The target is a DUF4123 domain-containing protein from Xenorhabdus cabanillasii, possibly just one domain of it. Its site is an exposed β-strand flanked by helices rich in hydrophobic residues.

Target sequence: MSQEKLYAIIDGAAEPDLFLMLERYDPPSACLYGEPLQPELVKIAPYLVQVDEKVKIWLECRKTPWGIFVHSAADMKTVRQHLRKYLQVLLPQQEKPVFFVFTIHVISGIFSEY

Starting 73-residue minibinder: SPHLLILFSGPVDWAKAVLSEIAKGFKKENREEMDRLLKEYEEELKKAKSFDEKIEVRRKYGKKFMKVIMRAQ

Predicted starting complex, target first:
Amino acid sequence: MSQEKLYAIIDGAAEPDLFLMLERYDPPSACLYGEPLQPELVKIAPYLVQVDEKVKIWLECRKTPWGIFVHSAADMKTVRQHLRKYLQVLLPQQEKPVFFVFTIHVISGIFSEY
Amino acid sequence: SPHLLILFSGPVDWAKAVLSEIAKGFKKENREEMDRLLKEYEEELKKAKSFDEKIEVRRKYGKKFMKVIMRAQ
Repeated sequence: MSQEKLYAIIDGAAEPDLFLMLERYDPPSACLYGEPLQPELVKIAPYLVQVDEKVKIWLECRKTPWGIFVHSAADMKTVRQHLRKYLQVLLPQQEKPVFFVFTIHVISGIFSEY
Repeated sequence: SPHLLILFSGPVDWAKAVLSEIAKGFKKENREEMDRLLKEYEEELKKAKSFDEKIEVRRKYGKKFMKVIMRAQ
């Protein structure tokens, strides 16, 4: 039985210290946006980050609405591929944050697949 | 079994906002169940002291939220 892993989806637009953390701890991580990624999007994109001990401590100190956790036995590549399906339905919206809409689509979409 | 379980992080208000938006179309019984679960979630999360304890609370209630959403759709 595969061991469950904890990931965090961290909204770069909501957490300005994200890249400092990634540079300092270099945890397993992947941008959820696809290639090519425009330079202006790199720092405000959502990132999938594996929660190891250093990331855990860093997250405990956050007071921003940085994102959500994902619990899964799947590896990062698989989790990223699954989550990317829900990015395709995002349109430029001025009323609500993109990450809020993404989160709603992820939760709603997971159940429609079953 | 589900491939992904979503756990809400940070302030309970974020979970309330997301789940309330999803629940707008639910029948009364399911909307009331979601409201009850959110209250329980907040109370249990306050009792949890460590990161690991909070993650277990988030996992427990993530499963309960999923069941209500699945039933209501």

The binder's strand pairs with the target's at Phe69 and His71. Its first helix lies against target Phe100 and Ile104, and its third stretches from target Lys56 to Phe111. All structures and outcomes here are computed predictions, and none has been measured. Each mutant alters the best design so far, initially the starting sequence.

The mutant with L4M and R58K comes out behind in the prediction. Binder Leu4, just before the strand, sits among target Val70, Val79, His82, Leu83 and Ile110, while Arg58 in the third helix rests on target Phe69. Both changes are conservative, yet no reliable complex emerges to show what the new side chains do.

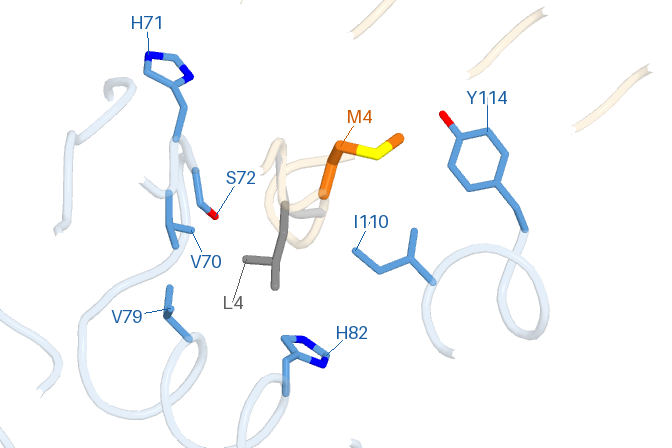
L4M near target Val70, Val79 and Ile110, with the old side chain gray, the new one orange and target residues blue. Only one of the repeated predictions is pictured each time, with dashes for its possible hydrogen bonds; the description keeps to bonds found in a majority of the models.

With I6R and V18P, the design falls far behind. Binder Ile6 points from the strand toward target Ile68, Val70, Val106, Ile107 and Ile110, and Val18 in the first helix meets target Phe100 and Thr103. The mutant's placement is uncertain, but a charge among hydrocarbons and a proline within a helix are both plausible liabilities.

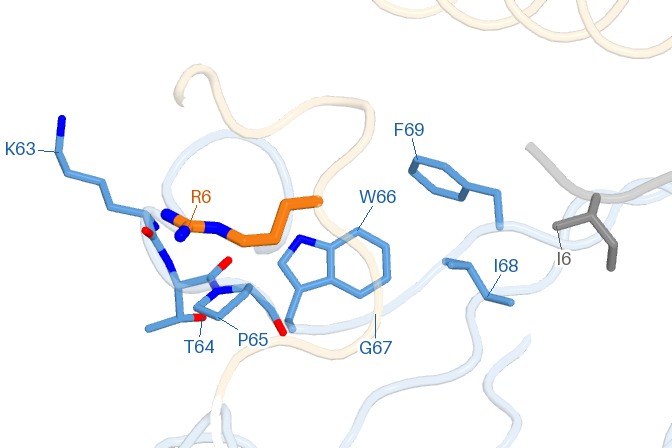
I6R, overlaid on the earlier pose, with target residues Lys63 to Phe69.

A17Y with F51S also finishes far behind, without a dependable pose. Binder Ala17 touches target Phe100, and Phe51 in the third helix covers target Leu6, Lys56, Glu60 and Phe69. Tyrosine may crowd the first spot, and serine may leave the second bare.

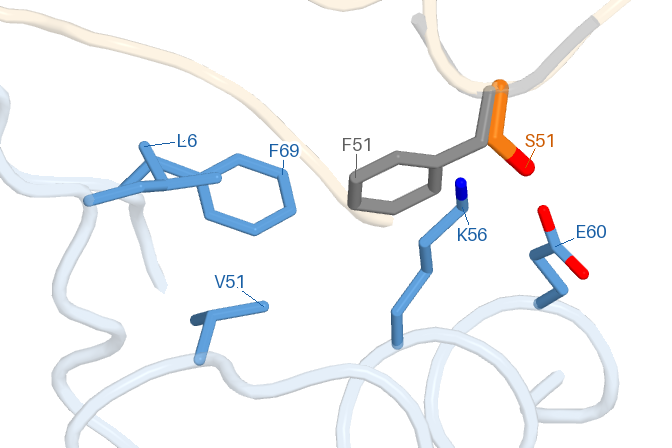
F51S, overlaid on the earlier pose, with target Leu6, Lys56, Glu60 and Phe69.

The prediction puts H3Y with E21K behind and leaves its pose unresolved. Binder His3 makes a backbone hydrogen bond to target Ser72, which tyrosine could in principle keep. Binder Glu21 forms a salt bridge with target Lys96, so lysine here may turn attraction into repulsion.

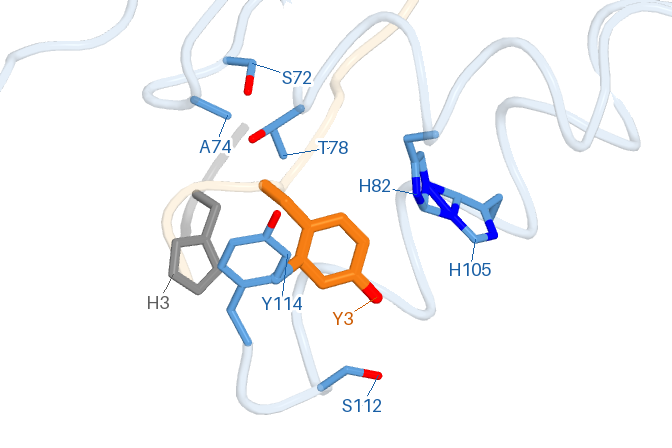
H3Y with target Ser72, Thr78, His82 and Tyr114.

Pairing L4M with R58A leaves the design far behind, again with no trustworthy pose. Since L4M fares less badly alongside R58K, a long or positive side chain at binder position 58 seems preferable to alanine, perhaps because it can reach target Phe69.

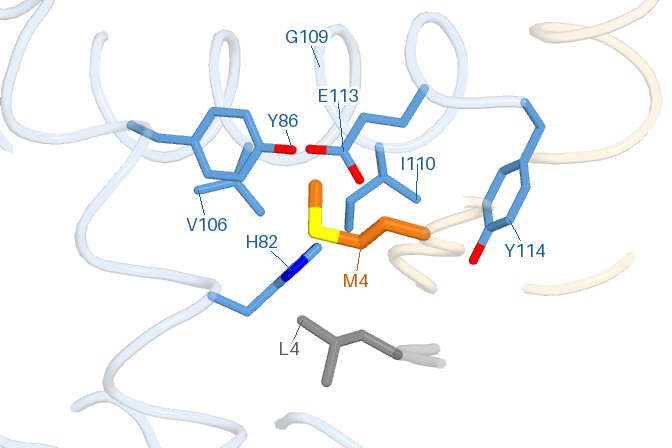
L4M, overlaid on the earlier pose, with target His82, Val106, Ile110 and Tyr114.

L7M with W14F comes out ahead, and both changes are carried forward. In the binder strand, Met7 keeps leucine's backbone bond and packing with target Phe69 and also reaches target His71. In the first helix, Phe14 retains tryptophan's contacts with target Phe99 and Phe100 and adds Ile68 and Thr103. The flexible methionine, the smaller ring, or both may fit more closely.

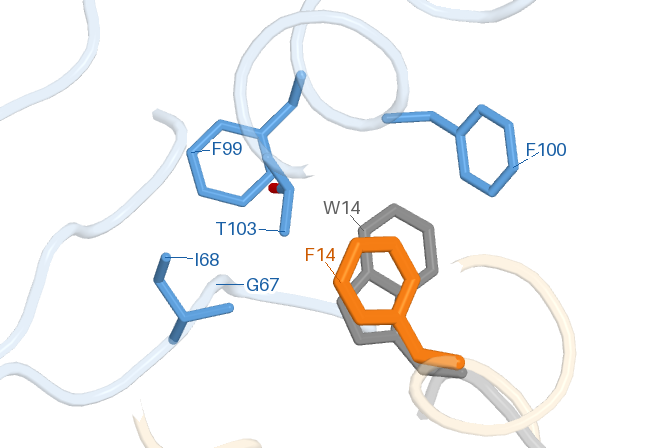
W14F with target Ile68, Phe99, Phe100 and Thr103.

Changes at the binder's two ends, P2E and Q73I, put it far behind. Pro2 lies against target Thr78 and His82, whereas Gln73 only grazes target Ser108. Losing proline's rigid ring might loosen the approach to the strand, though the mutant's pose is too uncertain to tell.

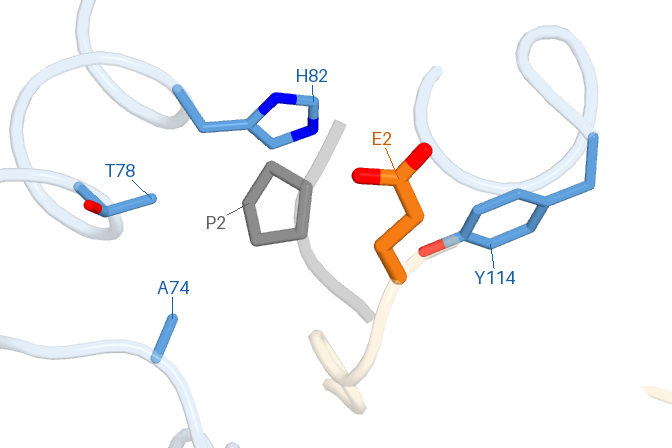
P2E, overlaid on the earlier pose, with target Ala74, Thr78, His82 and Tyr114.

The mutant carrying I6Y and I55V trails by a wide margin. Binder Tyr6 gains target Ile68 but loses Ile110, and Val55 in the third helix gives up isoleucine's packing on target Leu6 and Phe69. Binder Ser9 also loses its hydrogen bond to target Gly67, and Phe14 leaves target Phe100, suggesting a disturbance beyond the changed positions.

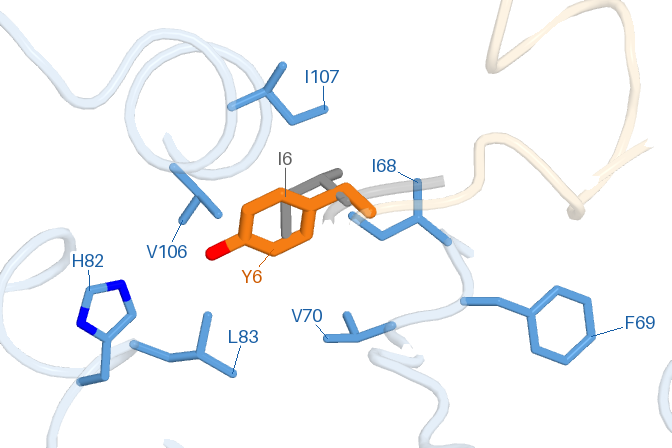
I6Y with target Ile68, Val70, Val106 and Ile107.

L4F with I55T likewise lands far behind. Binder Phe4 keeps leucine's contacts, adds target Ser72 and makes a backbone hydrogen bond to target Tyr114, but neighbouring Ile6 loses target Val106. Binder Thr55, shorter and more polar than isoleucine, has no stable contact, which may matter more than the additions.

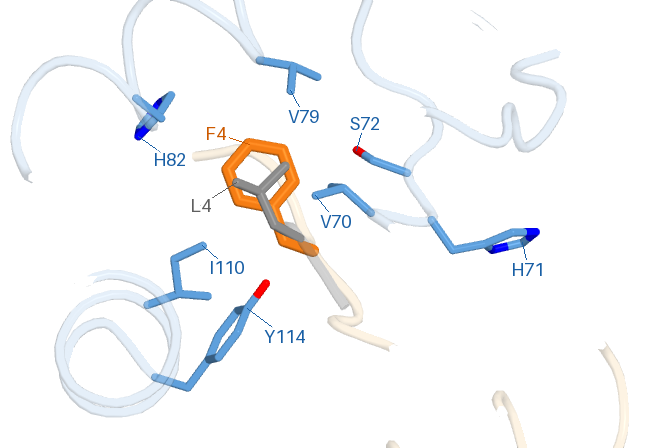
L4F with target Val70, Ser72, Val79, His82, Ile110 and Tyr114.

D52L and I55V together come out far behind, with no convincing complex. Leucine cannot make binder Asp52's salt bridge to target Lys56, and valine again shortens the side chain facing target Leu6 and Phe69. The third helix may thus lose both electrostatic and hydrophobic support.

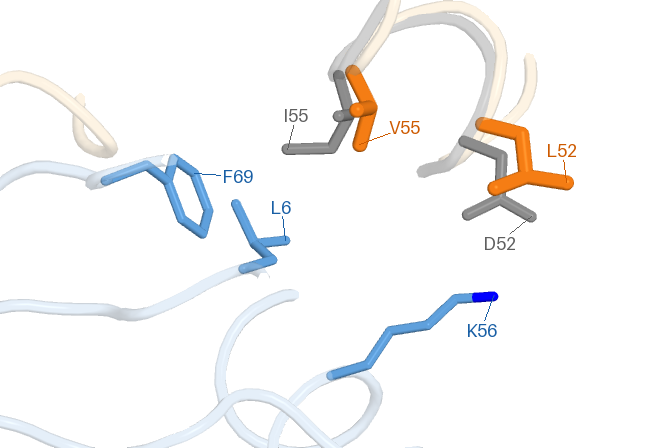
D52L and I55V, overlaid on the earlier pose, with target Leu6, Lys56 and Phe69.

For I6Y with F51Y, the prediction is far behind and the pose unreliable. Both changes bring a hydroxyl to binder positions that pack on nonpolar groups, around target Val70 and Leu6 respectively, where it may lack a partner.

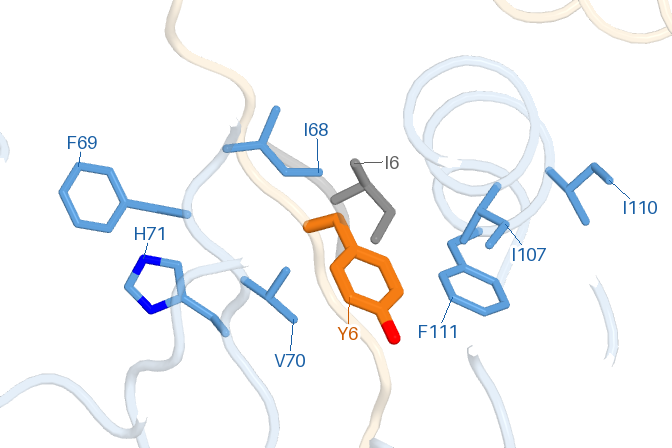
I6Y with target Ile68, Val70, Ile107, Ile110 and Phe111.

A17W with R59Y drops far behind as well. Binder Ala17 faces target Phe100, and Arg59 in the third helix only brushes target His71. No firm pose is available, but this result and the A17Y mutant are consistent with little room at position 17.

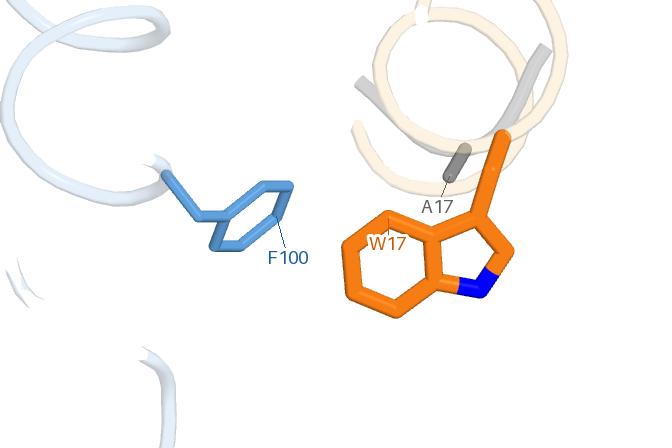
A17W with target Phe100.

E21D combined with M66N ends far behind. Binder Asp21 keeps the salt bridge to target Lys96 and the packing on Ile104, and Asn66 in the third helix still touches target Phe111. The contacts do not explain the decline, although both new residues generally favor helices less than those they replace.

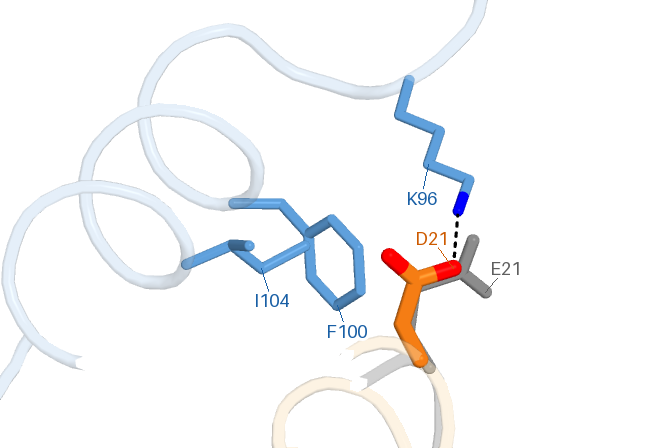
E21D with target Lys96, Phe100 and Ile104.

P11D with M66K moves ahead and becomes the best design so far. Binder position 11, in the loop after the strand, has no lasting target contact before or after. Binder Lys66 lies against target Phe111 as methionine does, presumably through its hydrocarbon stem. Here too the contacts leave the outcome unexplained.

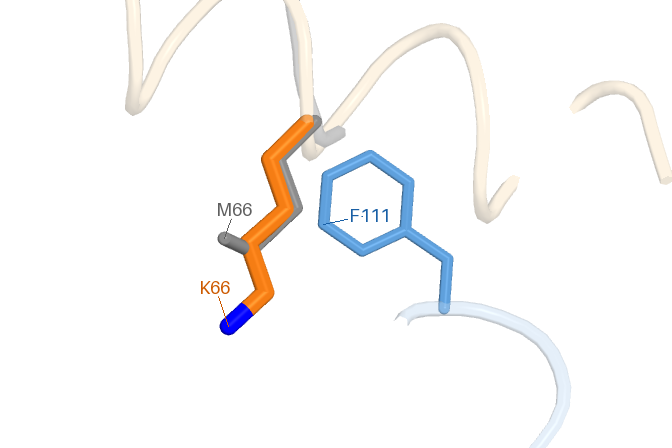
M66K with target Phe111.

The prediction places S9G with M70Q ahead, and both changes are kept. At the end of the binder strand, Gly9 gives up serine's packing on target Trp66 and Phe69, and the hydrogen bond to target Gly67 now runs backbone to backbone. In the third helix, Gln70 trades methionine's packing on target Phe111 for a hydrogen bond to its backbone. Either bond may help, even though binder Phe14 loses target Ile68.

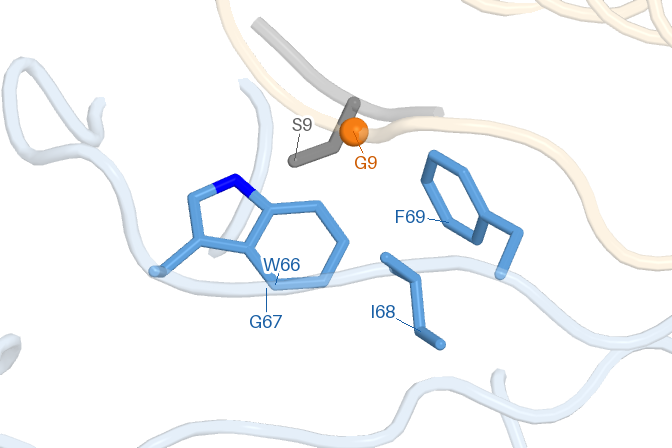
S9G with target Trp66, Gly67, Ile68 and Phe69.

M7N with I55V comes out far behind. Binder Asn7 preserves the strand pairing and hydrogen-bonds to target His71, but no longer packs on His71 or Phe69. Binder Val55 loses target Leu6 and Phe69. A new salt bridge from binder Arg59 to target Glu4 apparently cannot offset the lost cover over Phe69.

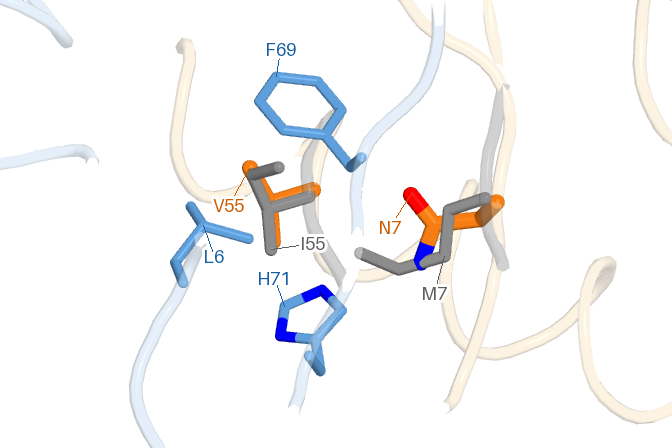
M7N and I55V with target Leu6, Phe69 and His71.

I6V with G62L falls behind. Binder Val6 keeps target Val106 and gains Ile68, but loses Val70, Ile107, Ile110 and Phe111, suggesting that it underfills the pocket. Leu62 in the third helix finds no consistent partner, and the salt bridge from binder Asp52 to target Lys56 disappears.

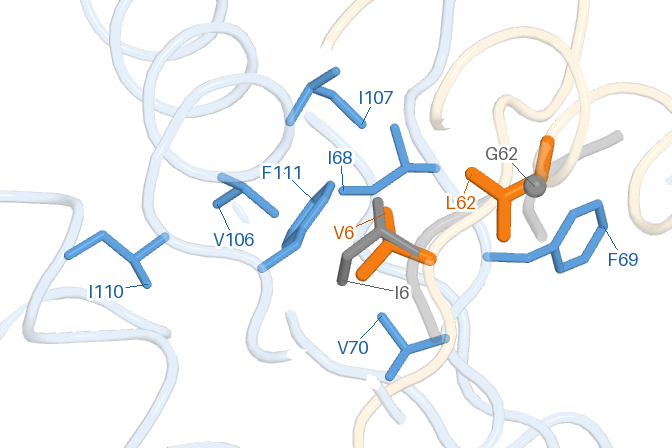
I6V and G62L with target Ile68, Val70, Val106, Ile107, Ile110 and Phe111.

L5P with E21R finishes far behind. Binder Pro5 retains a backbone bond with target His71, but proline has no amide hydrogen to offer a strand, and the nearby bond from binder His3 to target Ser72 is lost. Binder Arg21 still packs on target Phe100 and Ile104 but forfeits the salt bridge to Lys96. Either change could account for the drop.

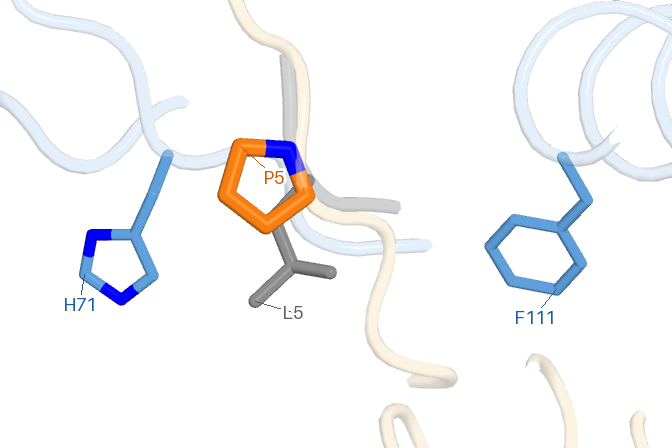
L5P with target His71 and Phe111.

The best design overall carries L7M, S9G, P11D, W14F, M66K and M70Q. It comes out far ahead of the start, with a confidently predicted interface.

Final sequence: SPHLLIMFGGDVDFAKAVLSEIAKGFKKENREEMDRLLKEYEEELKKAKSFDEKIEVRRKYGKKFKKVIQRAQ

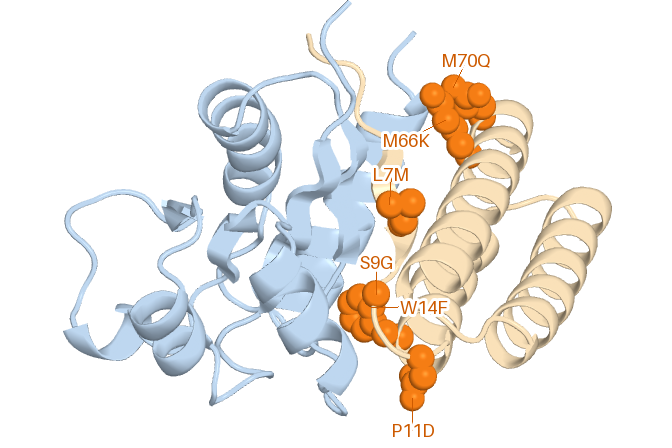
The final complex, with the target pale blue, the binder pale orange and side chains that differ from the start as orange spheres.

The predictions favor a binder strand whose positions 5, 7 and 9 pair with target His71, Phe69 and Gly67, with leucine at 4 and isoleucine at 6 filling the hydrophobic surface around target Val70 and Ile110. They favor keeping target Phe69 covered by binder Met7, Phe51, Ile55 and Arg58, and meeting target Phe100 with Phe14, Val18 and a small residue at 17. At the margins, binder Glu21 and Asp52 complement target Lys96 and Lys56, while binder Lys66 and Gln70 suit target Phe111.

Because the changes come in pairs, individual preferences remain inferences. The patterns to avoid are shortening binder Ile55, replacing Ile6 with a charged, aromatic or smaller residue, placing large rings at 17, putting positive charge at 21, and introducing proline into the strand or first helix.